Antibody Fv variants against glutaredoxin arsenate reductase

A loop tyrosine flanked by two prolines was the most distinctive residue of the site on the target, glutaredoxin arsenate reductase.

Target sequence: MSKTKVAFICVHNSCRSQIAEALGKHLAGDKFDFYSAGTEAIPQMNQDAVRLMKELYSIDMEQTQHSKLLKDIPPVDVVVTMGCNVNCPYLPCKHREDWGLEDPTGKSDEEFKNIIKKIEEQILHLK

Starting Fv: VH: EVQLVQSGAEVKKPGESLKISCKGSGYTFTDYWIGWVRQMPGKGLEWMGDIDPEDSKTYYSEKFKVQVTISADKSISTAYLQWSSLKASDTAMYYCARLGSHDQPLLEYWGQGTLVTVSS VL: DIVMTQTPLSLSVTPGQPASISCRSSQSLVVFGGINLLHWYLQKPGQSPQLLIYEASNRFEGVPDRFSGSGSGTDFTLKISRVEAEDVGVYYCMQMLLRPGTFGQGTKVEIK

All structures and changes in binding were computed, and none was checked by measurement. Numbering is sequential along each chain. Binder residues are marked heavy or light, and all others belong to the target.

At the start, heavy Trp33, Asp50, Leu99 and Pro105 and light Met96, Leu97 and Arg99 surrounded that tyrosine, Tyr90. Nearby, CDR-L1 lay against a largely nonpolar target patch formed by Leu70, Ile73, Pro74, Pro75, Val76, Leu91 and Pro92. Each trial modified the template, the best design up to that point.

Trial 1. Light Phe32→Tyr rendered the binder more potent in predicted binding. Both rings covered the nonpolar patch, with a backbone hydrogen bond to Leu70. The tyrosine also hydrogen-bonded to the backbone of Pro92, which probably explained the gain, although light Arg99 lost its backbone bond to Cys88. This variant became the template.

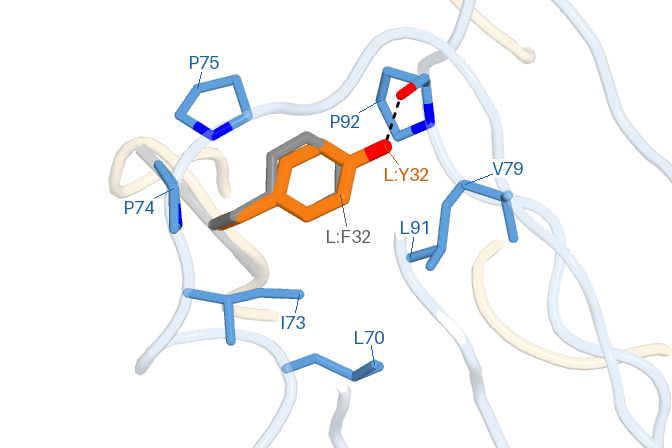
Light Phe32→Tyr, with the old side chain gray, the new one orange, and target residues including Leu70, Pro74 and Pro92 blue. Only one of the repeated predictions is pictured each time, with dashes for its possible hydrogen bonds; only those that persist from model to model count as bonds in the text.

Trial 2. With light Met96→Tyr in place, the modelled binder appeared to roughly match the template. Either side chain only grazed Tyr90 from CDR-L3, so the ring seemed to add little, though heavy Pro105 gained contact with Leu91. The methionine was retained.

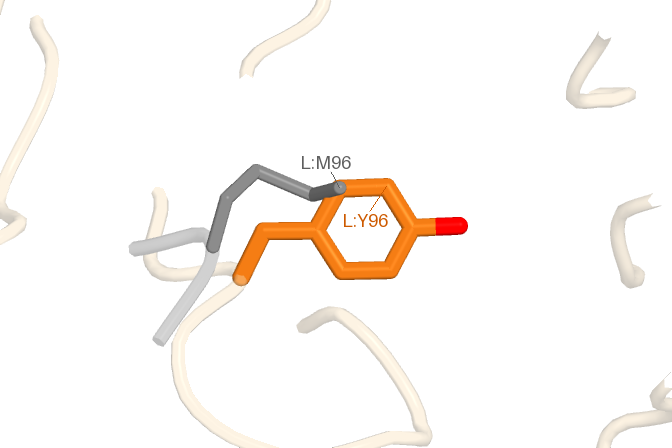
Light Met96→Tyr, with no target residue near enough to draw.

Trial 3. Carrying light Val31→Trp and light Leu98→Met, the binder formed a far weaker predicted interaction than the template did. The valine had rested against Leu70 and Leu91, and the leucine against Thr39 and Pro89. The variant could not be placed reliably and was dropped. Tryptophan may have been too bulky for the valine's space, but neither substitution was tested alone.

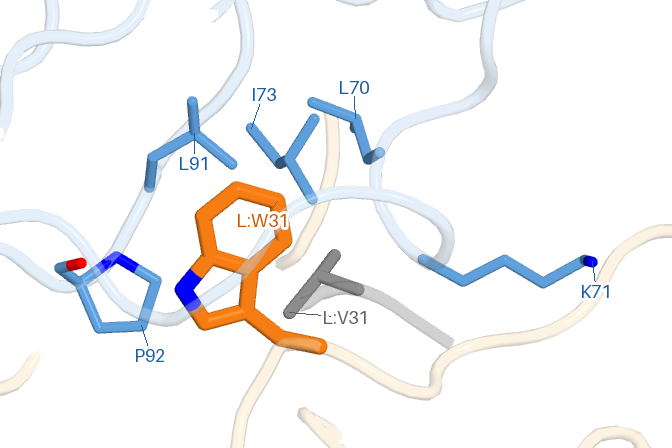
Light Val31→Trp, with target residues including Leu70, Lys71 and Leu91.

Trial 4. With heavy Pro105→Trp and light Tyr32→Ile installed, the Fv was predicted to be a far inferior binder. The proline had lain against Tyr90 and Pro92, while the tyrosine had spanned the nonpolar patch. Both parts of the interface may thus have been disturbed, but no dependable structure emerged to show how. The template stood.

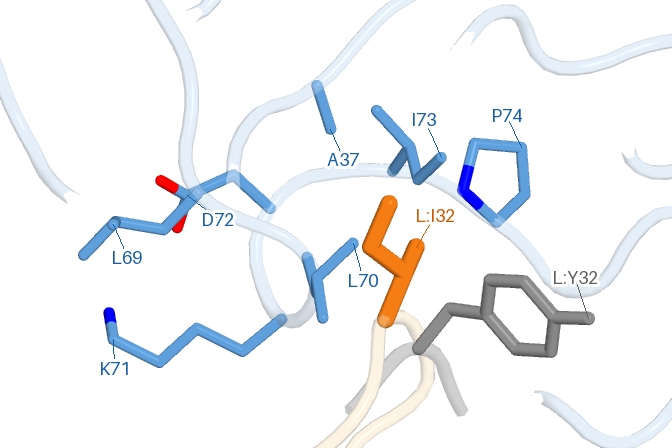
Light Tyr32→Ile, with the variant laid onto the earlier design's pose near target Leu70, Ile73 and Pro74.

Trial 5. Heavy Tyr59→Leu left the binder neither clearly more nor less potent in the prediction. The CDR-H2 ring had touched Cys88, whereas leucine made no lasting contact. Tyr90 meanwhile gained hydrogen bonds with heavy Asp50 and light Arg99 and packing with light Met96, perhaps offsetting the loss. The substitution was not kept.

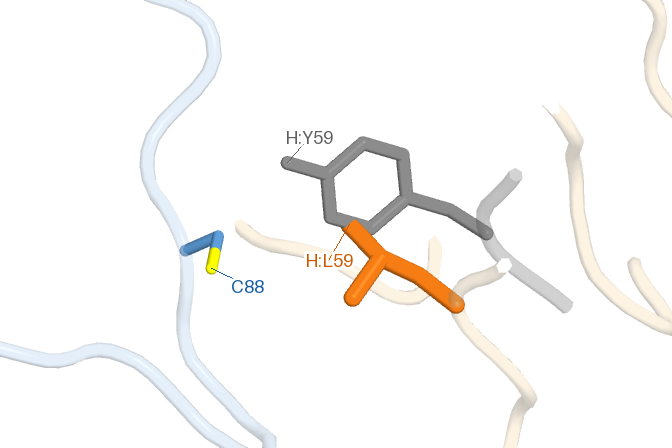
Heavy Tyr59→Leu beside target Cys88.

Trial 6. With light Val30→Leu in place, the modelled binder appeared to outbind the template. Both residues leaned on Lys71, and light Met96 now settled against Tyr90. The longer leucine may have better covered the hydrocarbon part of the lysine side chain, although its contact partner was unchanged. The substitution was carried forward.

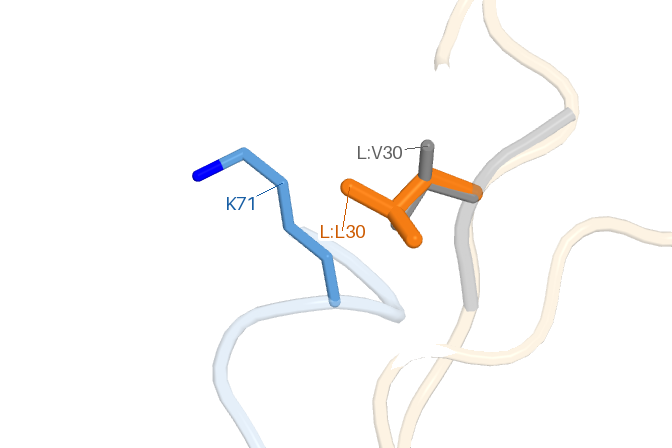
Light Val30→Leu beside target Lys71.

Trial 7. Carrying heavy Gly100→Trp and light Leu98→His, the binder formed a much weaker computed interaction than the template did. The glycine had made no stable target contact, and the leucine had met Thr39 and Pro89. Tryptophan might have distorted CDR-H3, or polar histidine might have suited the leucine's place poorly. Without a trustworthy pose the cause remained open, and both were discarded.

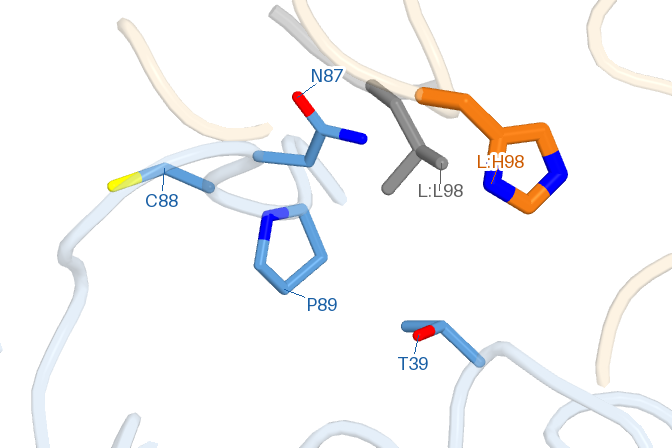
Light Leu98→His, with the variant laid onto the earlier design's pose near target Thr39 and Pro89.

Trial 8. With light Tyr32→Gly installed, the Fv was expected to be a far inferior binder. The backbone bond to Leu70 survived, but the ring's packing and the bond to Pro92 vanished, as did a backbone bond from heavy His102 to Arg96. The side chain therefore seemed to supply much of this position's value. The tyrosine stayed.

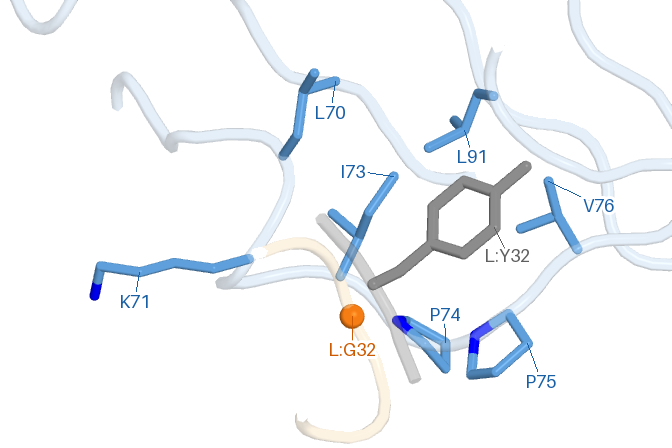
Light Tyr32→Gly, with target residues including Leu70, Ile73 and Val76.

Trial 9. Light Tyr32→Arg rendered the binder far less potent in predicted binding. Arginine still reached Pro74 and Pro75 and bonded to the Pro92 backbone, but it lost Ile73, Val76, Leu91, the packing against Pro92 and the Leu70 bond. A flexible, charged chain apparently could not replace a flat ring on this nonpolar surface. The template was unchanged.

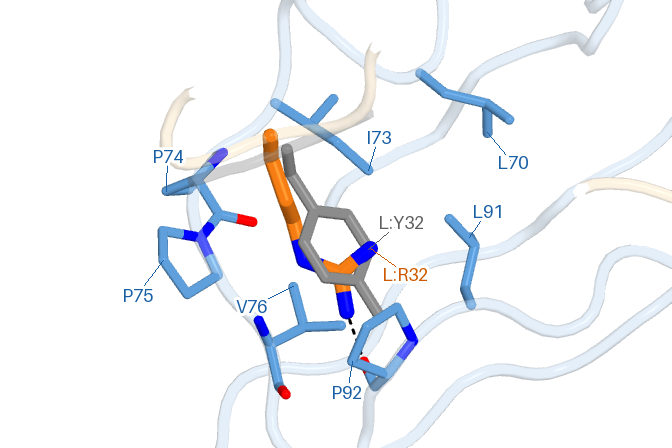
Light Tyr32→Arg, with target residues including Pro74, Pro75 and Pro92.

Trial 10. With heavy Trp33→Glu and light Leu98→Tyr in place, the modelled binder appeared about level with the template. The tryptophan had by then been resting on Arg96, whereas glutamate only brushed Tyr90. The new tyrosine kept the leucine's contacts with Thr39 and Pro89. Light Leu97 gained Pro89, and light Met96 lost Tyr90. The substitutions were either tolerated or offset each other, and neither was adopted.

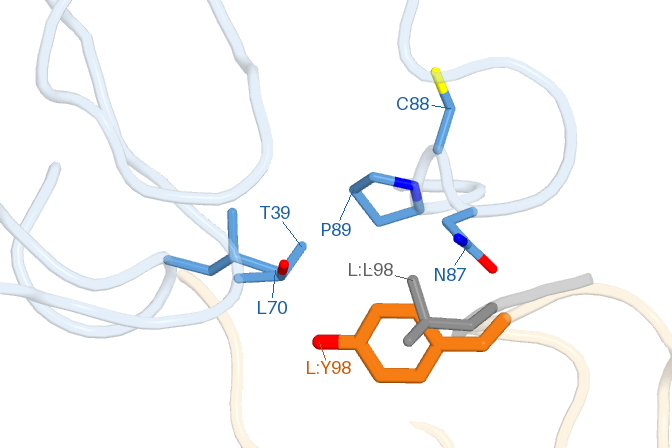
Light Leu98→Tyr, with target residues including Thr39 and Pro89.

Trial 11. Carrying light Tyr32→Phe and light Leu97→Met, the binder formed a weaker predicted interaction than the template did. Methionine preserved the backbone bond to Tyr90, and phenylalanine kept the ring packing but gave up the Pro92 hydrogen bond. Trial 1 pointed to the missing hydroxyl as the likely cause, leaving the methionine's share unknown. The template remained.

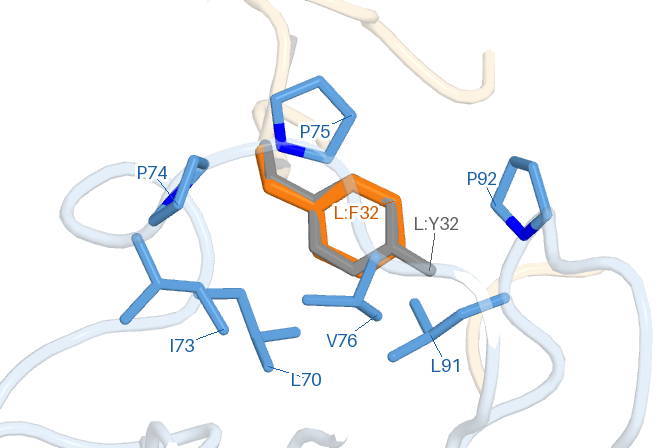
Light Tyr32→Phe, with target residues including Ile73, Leu91 and Pro92.

Trial 12. With heavy Thr58→Ile and heavy Leu99→Glu installed, the Fv was predicted to be a superior binder. Heavy position 58 had no persistent target contact before or after. Glutamate kept the leucine's packing against Tyr90 and added a hydrogen bond to it, a natural pairing of carboxylate and phenol. Light Asp1 and the light Arg99 backbone also gained bonds to Asn87. The glutamate offered the more visible explanation, but its effect was not isolated. Both substitutions entered the template.

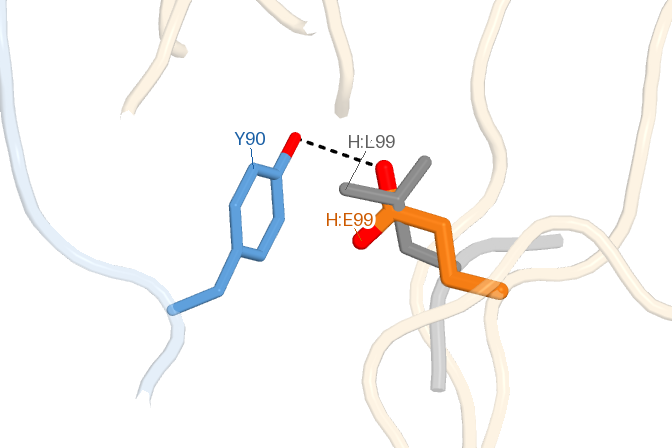
Heavy Leu99→Glu beside target Tyr90.

Trial 13. Heavy Asp103→Ser made the binder less potent in the prediction. Aspartate had only skimmed Pro92, Cys93 and Lys94, and serine sat just as lightly by Pro92, Cys93 and Arg96, so local contacts did not explain the decline. The effect may have been indirect: light Tyr32 gained Val79, but heavy Asp50 lost its bond to Tyr90, heavy Tyr59 left Cys88, and light Asp1 released Asn87. The aspartate was kept.

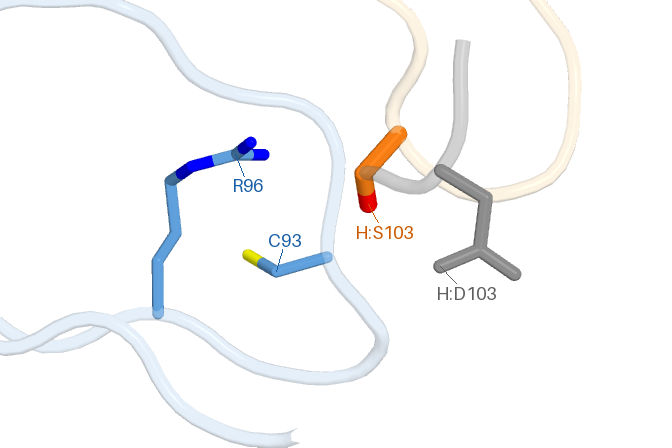
Heavy Asp103→Ser, with the old binder laid onto the new pose near target Cys93 and Arg96.

Trial 14. With light Tyr32→Ile alone in place, the modelled binder appeared to fall far short of the template. No reliable pose emerged, but a short, branched side chain presumably could neither span the patch nor replace the hydroxyl's bond to Pro92. This substitution could have accounted for trial 4 by itself, leaving heavy Pro105→Trp unresolved. It was not adopted.

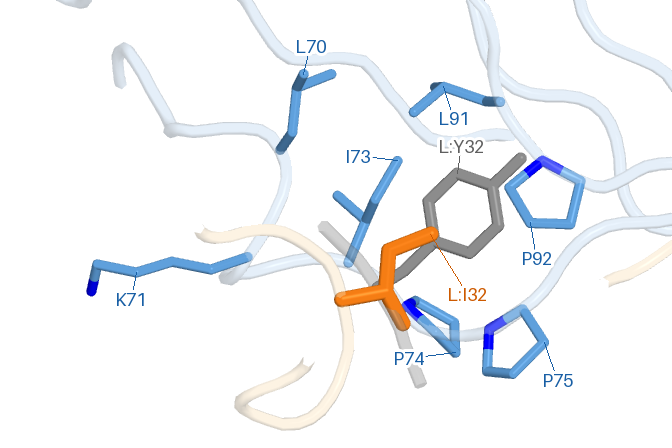
Light Tyr32→Ile, with target residues including Leu70, Pro75 and Pro92.

Trial 15. Carrying light Ile35→Leu and light Arg99→Lys, the binder formed a weaker computed interaction than the template did. Leucine met Pro92 more fully than isoleucine had. Arginine, however, had made backbone bonds to Asn87 and Cys88 and lain against Cys88 and Tyr90, whereas lysine merely grazed Val86 and Cys88. Heavy Tyr59 shifted from Cys88 to Val86, and heavy Asp50 and light Asp1 lost their target hydrogen bonds. Positive charge alone may not have replaced arginine's fit, though the substitutions were not separated. Neither was kept.

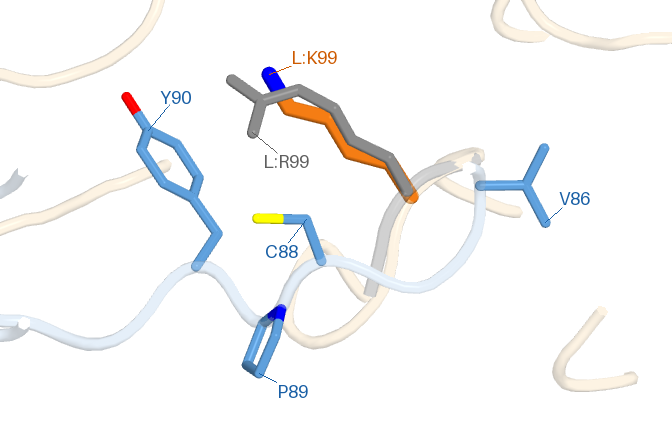
Light Arg99→Lys, with target Val86, Cys88, Pro89 and Tyr90.

The best design overall came from trial 12. It combined light Val30→Leu, light Phe32→Tyr, heavy Thr58→Ile and heavy Leu99→Glu, and was predicted to bind far better than the start.

Final Fv: VH: EVQLVQSGAEVKKPGESLKISCKGSGYTFTDYWIGWVRQMPGKGLEWMGDIDPEDSKIYYSEKFKVQVTISADKSISTAYLQWSSLKASDTAMYYCAREGSHDQPLLEYWGQGTLVTVSS VL: DIVMTQTPLSLSVTPGQPASISCRSSQSLLVYGGINLLHWYLQKPGQSPQLLIYEASNRFEGVPDRFSGSGSGTDFTLKISRVEAEDVGVYYCMQMLLRPGTFGQGTKVEIK

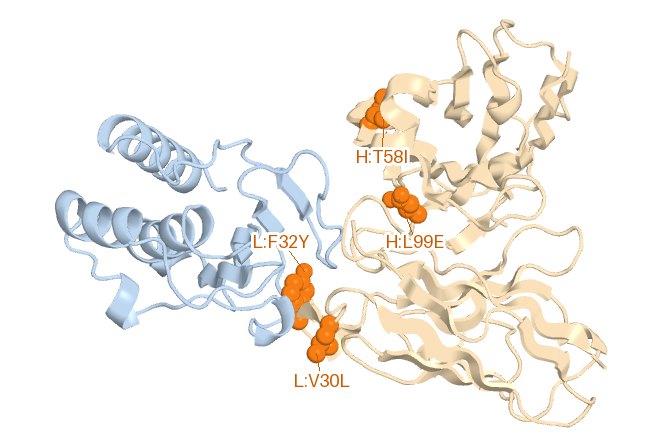
The final complex, with the target pale blue, the binder pale orange, and side chains that differ from the start as orange spheres.

Above all, the predictions favored an aromatic ring at light position 32 to cover the nonpolar patch, preferably a tyrosine able to bond to the Pro92 backbone. Beside it, they preferred leucine to valine at light position 30, against Lys71. Around Tyr90, the favored design combined hydrogen bonds from heavy Asp50 and heavy Glu99 (tested only with heavy Ile58) with packing from heavy Pro105 and light Met96. Backbone bonds from heavy His102, light Leu97 and light Arg99 held the same target loop. The predictions disfavored glycine, arginine or isoleucine at light position 32 and serine at heavy position 103. On the weaker evidence of paired substitutions, they also cautioned against tryptophan at light position 31 or heavy position 100, and against lysine in place of light Arg99.